# Side-chain substitutions in a minibinder against ribosomal protein uS8

The target is small ribosomal subunit protein uS8 from Methanococcus maripaludis.

Target sequence: MSLMDPLANALNHVSNCESVGKNVAYLKPASKLIGRVLNVMQDQGYIGNFEYIEDGKAGVYKVDLIGQINKCGAVKPRYAVKNHDFEKFEKRYLPAKGFGLLIVSTPKGLMTHDEARNAGVGGRLISYIY

Starting binder sequence: GKEEERQRKLAEIKESSEIIGKIYKKAERRVNRIRAANPKLSKEDKKRIALAQATMERAKKILRANKRKVKALLA

Co-folded model of the target and the binder:
């Protein structure tokens, strides 16, 4: 277990903010990986807009919450998964088939597990959202 | 054996249904809260209600499917 994992911390904070009904989450420190995960979440309709705010350090993401997230978190360890093996991880992390998504790091970039499956690529599991 | 596998499948469906049921109720509470807070719904309020209602519909479909799976396993 990592003593510090900024992605895990950021996603846990988003999940907690959604659970109490907040409209905004502030995620620090920002990182390129966190930003790419937020991009996928936004594209899939789980969050609203987000913006980077300079703070003299790594920066902060201000994330608009829209009540669409019931739970999200980082996948640890970042399992390497072949393009035909996503189903067992869907069952492990998601509450039902077709509900929620996994974010996968692939040679073609971060994408959902459905996108990775359709593209015929595997990758490393990064996070889950449902 | 076969009985152990059947019980494992039933437990998985029960866990799924419990989580999905909580998701349904949370979305329902969100709709109720938005309506109670403002008698005249803003454009943003209507959008948030529509999103929550879509979640409720997805959850309801899954719960119905889970009931059918349980019925089949108990037959």
């Amino acid at each position: 277990m990592s003593l510090m994992d900024p992605l895990a911390n950021a996603l846990n904070h988003v999940s907690n903010c959604e659970s109490v009904g907040k409209n905004v989450a502030y995620l620090k420190p920002a990182s390129k990986l966190i930003g790419r995960v937020l991009n996928v979440m936004q594209d899939q309709g789980y969050i609203g807009n987000f913006e980077y705010i300079e703070d003299g350090k790594a920066g902060v993401y201000k994330v608009d919450l829209i009540g669409q997230i019931n739970k999200c978190g980082a996948v640890k360890p970042r399992y390497a998964v072949k393009n035909h093996d996503f189903e067992k991880f869907e069952k492990r992390y998601l509450p039902a088939k077709g509900f929620g998504l996994l974010i996968v790091s692939t040679p073609k970039g971060l994408m959902t597990h459905d996108e990775a499956r359709n593209a015929g690529v595997g990758g490393r599991l990064i996070s889950y959202i449902y | 054996g076969k009985e152990e596998e059947r019980q494992r499948k039933l437990a998985e469906i029960k866990e799924s249904s419990e989580i999905i049921g909580k998701i349904y109720k949370k979305a329902e509470r969100r709709v109720n809260r938005i309506r109670a807070a403002n008698p005249k719904l803003s454009k943003e309020d209507k959008k948030r209600i529509a999103l929550a209602q879509a979640t409720m519909e997805r959850a309801k479909k899954i719960l119905r499917a889970n009931k059918r799976k349980v019925k089949a396993l108990l037959a």

All structures and binding outcomes described here are computational predictions, and none is an experimental measurement.

## 1. Mutant S16Q/I19K/I23N/I62F

Relative to the starting binder, S16Q/I19K/I23N/I62F is predicted to impair binding severely. Originally, binder S16 and I19 in helix 1 meet target P95 through a backbone hydrogen bond and packing, respectively. Binder I23 lies against target N70, F99 and Y130, and I62 in helix 2 against target A96 and F99. The mutant cannot be placed reliably, perhaps because polar side chains replace hydrophobic packing, though no single substitution can be blamed. The start remains the running best.

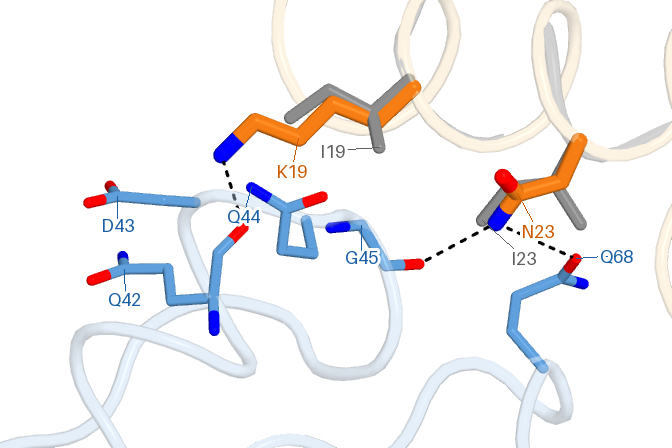
I23N and I19K near target Q44, G45 and Q68, with the old binder overlaid on the new pose (old side chains gray, new orange, target residues blue). Dashes in these pictures mark polar contacts in a single prediction; the text follows the consensus of the predictions, so the two can differ.

## 2. Mutant R30L/L41P

Computed binding goes up with R30L/L41P, which becomes the running best. In helix 1, leucine gives up the arginine's hydrogen bond to the backbone of target G67 but still rests against that residue, and binder T55 gains a hydrogen bond to target Q68. Binder loop position 41 makes no lasting contact. A nonpolar neighbor may suit the glycine, although the proline could contribute by stiffening the loop.

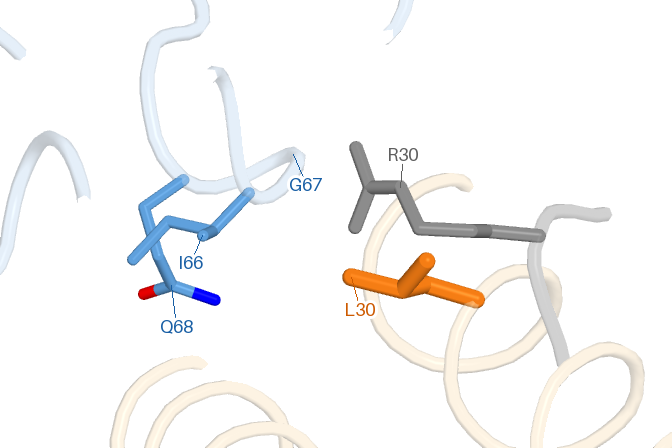
R30L beside target I66, G67 and Q68.

## 3. Mutant E4A/I20F/K43A/A65E

The calculation disfavors E4A/I20F/K43A/A65E. Of these positions only 20, in helix 1, touches the target, meeting P95, A96 and F99 before and after. However, binder S16 and I19 lose target P95, and I23 loses target Y130. The bulkier ring may displace the helix, a cost apparently not repaid by new bonds from binder K26 to target E18 and G67.

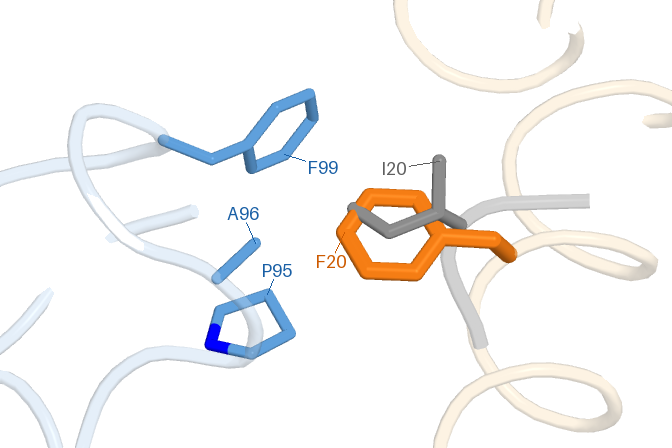
I20F with target P95, A96 and F99.

## 4. Mutant L30R/L51A

With L30R/L51A, the modelled interaction gets much weaker. The restored arginine recovers its hydrogen bond to target G67, but alanine in helix 2 scarcely reaches target Q68, against which the leucine packed. Binder R48 also loses its packing with target I66, and T55 its hydrogen bond to target Q68. Shortening residue 51 plausibly loosens this stretch of helix, though its effect is not isolated.

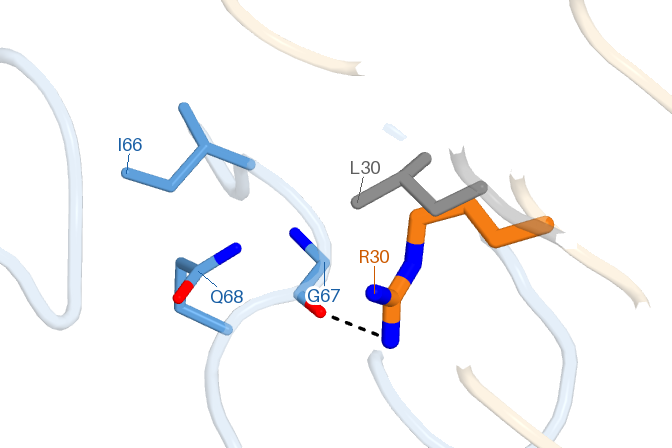
L30R next to target I66, G67 and Q68.

## 5. Mutant I23S/R48M

I23S/R48M is predicted to be slightly damaging. Serine keeps contact with target F99 and hydrogen-bonds to target N70 but loses Y130, while methionine in helix 2 only grazes target I66. Binder L30 and L51 lose their packing too. The penalty may stay small because binder I19 takes over target Y130 and binder K26 bonds to target Q68 and N70.

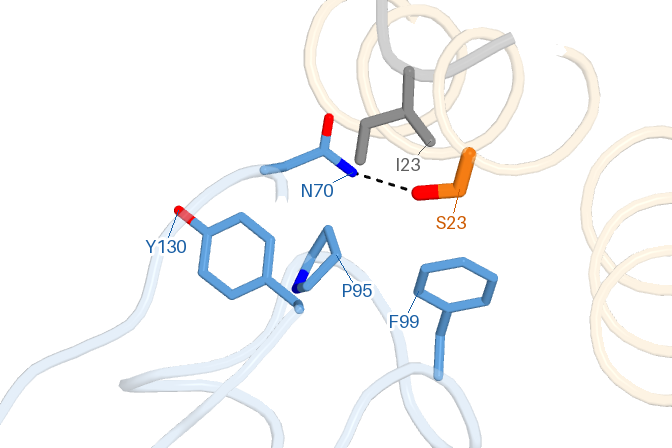
I23S among target N70, P95, F99 and Y130.

## 6. Mutant I19V/R48V

Computed binding goes down sharply for I19V/R48V. The binder adopts another pose: residue 19 moves from target P95 to Q44, and residue 48 leaves target I66 for marginal contact with P95 and A96. The valines may be too short to hold the original arrangement.

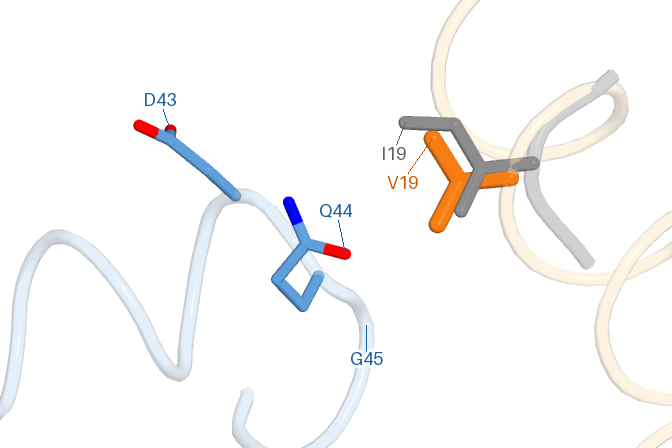
I19V near target D43, Q44 and G45, with the old binder overlaid on the new pose.

## 7. Mutant I20L/R58K

I20L/R58K is slightly favored by the calculation and becomes the running best. Leucine retains target P95 and F99 while releasing A96, and lysine in helix 2 lies against target F99 as the arginine did. Both substitutions conserve side-chain character, and the contacts do not explain the small gain.

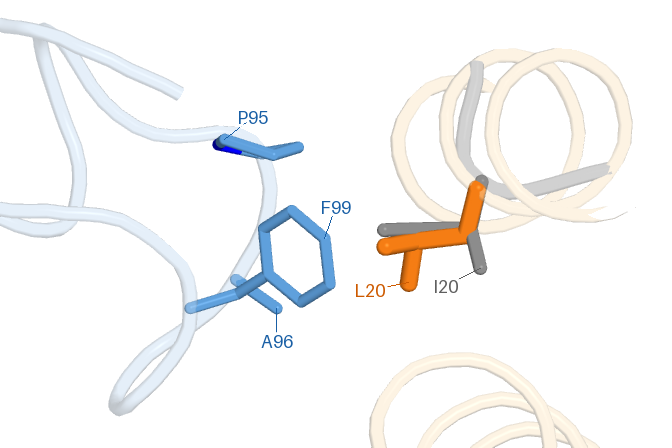
I20L beside target P95, A96 and F99.

## 8. Mutant I23V/I62M

I23V/I62M is predicted to be highly damaging. Valine keeps target N70 and F99 but yields target Y130 to binder I19, while methionine preserves contact with target A96 and F99. Binder T55 loses both target Q68 and F99. Since the mutant carrying the even smaller S23 suffers only slightly, size at 23 is an insufficient explanation; the flexible methionine or the disengaged T55 may matter.

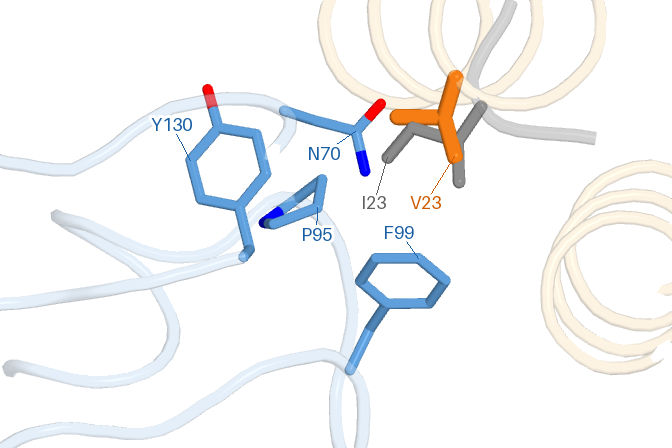
I23V with target N70, P95, F99 and Y130.

## 9. Mutant L30Y/T55K

The modelled interaction gets weaker with L30Y/T55K. Tyrosine stays against target G67 and bonds to the backbone of target I66, while binder R48 exchanges its bond to that backbone for one to target Q68. In helix 2, lysine keeps target F99 but replaces threonine's hydrogen bond to target Q68 with one to that residue's backbone. The original bonding geometry may simply fit better.

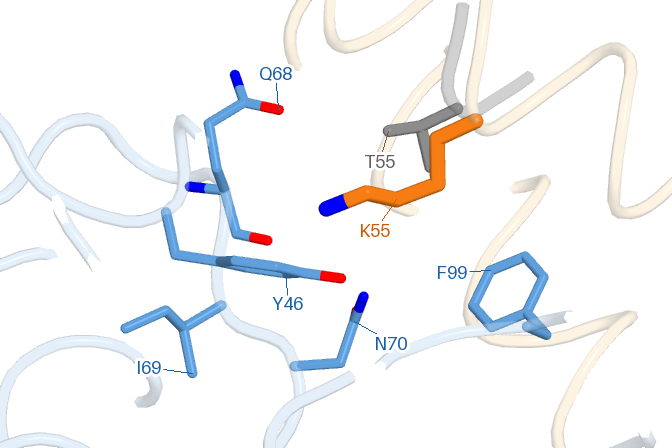
T55K near target Q68, N70 and F99.

## 10. Mutant L20I/L30N/P39K/T55D

L20I/L30N/P39K/T55D is strongly disfavored by the calculation. Isoleucine regains target A96, and binder loop position 39 remains without steady contact. Asparagine bonds to the backbone of target I66 as binder R48 loses that bond, echoing the tyrosine mutant. Target Q68 loses both its hydrogen bond from binder residue 55 and its packing with binder L51, which may account for much of the decline.

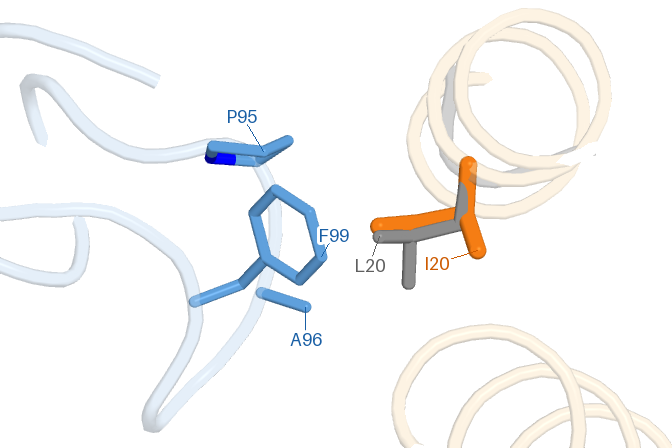
L20I against target P95, A96 and F99.

## 11. Mutant L20F/K58Q

For L20F/K58Q, computed binding goes down steeply. Glutamine keeps target F99 and adds a hydrogen bond to the backbone of target G98, while phenylalanine covers target P95, A96 and F99. As in mutant 3, binder K26 gains a salt bridge to target E18, but binder S16, I19 and I23 lose contacts with target P95 or Y130. The repetition suggests that a ring at 20 crowds helix 1.

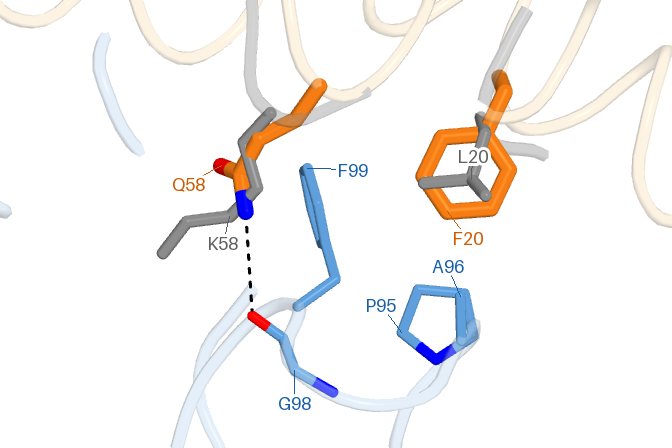
L20F and K58Q with target P95, A96, G98 and F99.

## 12. Mutant K47R/A50R/N66Y/K69E

K47R/A50R/N66Y/K69E is predicted to improve binding slightly and is carried forward as the running best. None of these helix 2 positions previously held a steady contact. Now binder R47 brushes target I47 and I66, and binder Y66 brushes target P95 and A96, while the other two stay unengaged. Such peripheral contacts may help, but are too faint to explain the gain firmly.

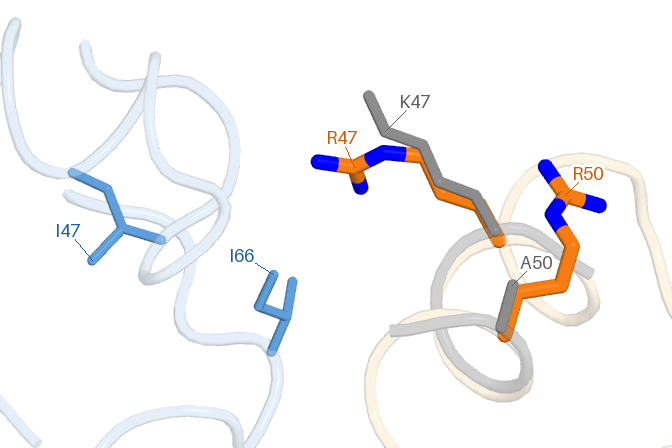
K47R and A50R with target I47 and I66.

## 13. Mutant R48I/K58M

R48I/K58M is predicted to impair binding. Packing with target I66 and F99 survives, but an isoleucine side chain cannot reproduce arginine's hydrogen bond to the I66 backbone. Binder T55 also loses its bond to target Q68. These polar losses seem to outweigh a new contact between binder L51 and target G45.

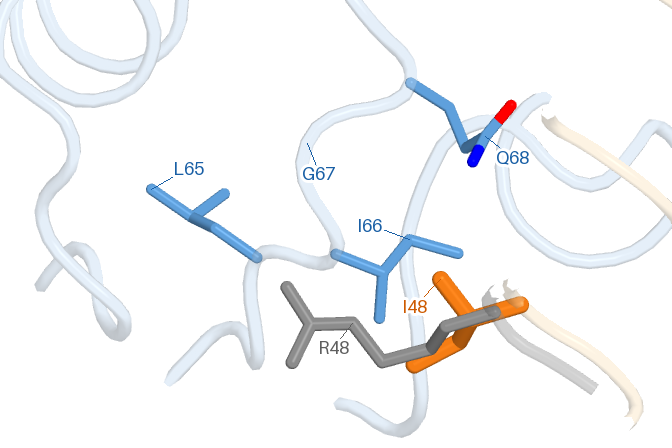
R48I alongside target L65, I66, G67 and Q68.

## 14. Mutant I23Y/L51H

I23Y/L51H makes the modelled interaction far weaker. The pose changes, with tyrosine meeting target P95 and F99 and leaving N70 and Y130. Histidine abandons target Q68 and bonds to the backbones of target E18 and I69. One or both rings probably fit poorly where the aliphatic side chains sat.

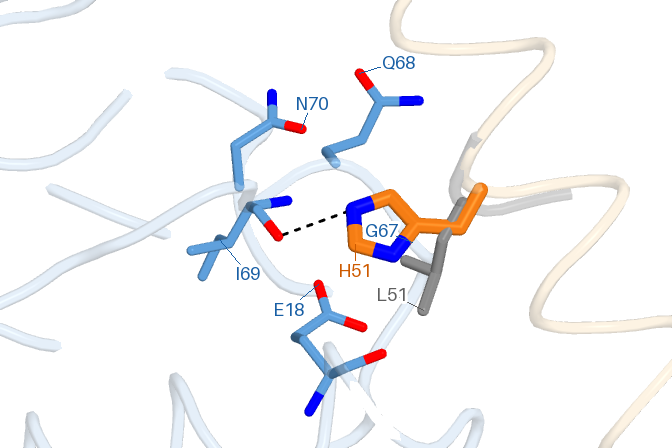
L51H near target E18, G67, Q68 and I69, with the old binder overlaid on the new pose.

## The overall best design and what the predictions favor

Mutant 12 is the overall best, with computed binding far above that of the start. It accumulates R30L/L41P, I20L/R58K and K47R/A50R/N66Y/K69E.

Final binder sequence: GKEEERQRKLAEIKESSEILGKIYKKAERLVNRIRAANPKPSKEDKRRIRLAQATMEKAKKILRAYKREVKALLA

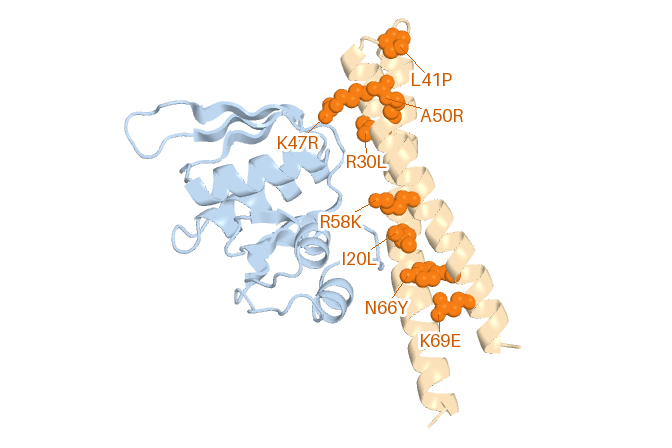
The final complex, with the target pale blue, the binder pale orange and side chains that differ from the start as orange spheres.

The predictions favor aliphatic packing around target P95, A96, F99 and Y130, supplied by binder I19, leucine or isoleucine at 20, I23 and I62. Binder S16 adds a hydrogen bond to the backbone of target P95, and lysine or arginine at 58 lies against target F99. Along the target's I66 to Q68 loop, they favor leucines at binder positions 30 and 51, together with hydrogen bonds from binder R48 to the target I66 backbone and from binder T55 to target Q68.

Because every mutant combines substitutions, the cautions are inferences. The predictions argue against aromatic rings at binder positions 20 and 23, shortening residues 19 or 51, and replacing R48 or T55. They also discourage adding hydrogen bonds at the expense of established packing.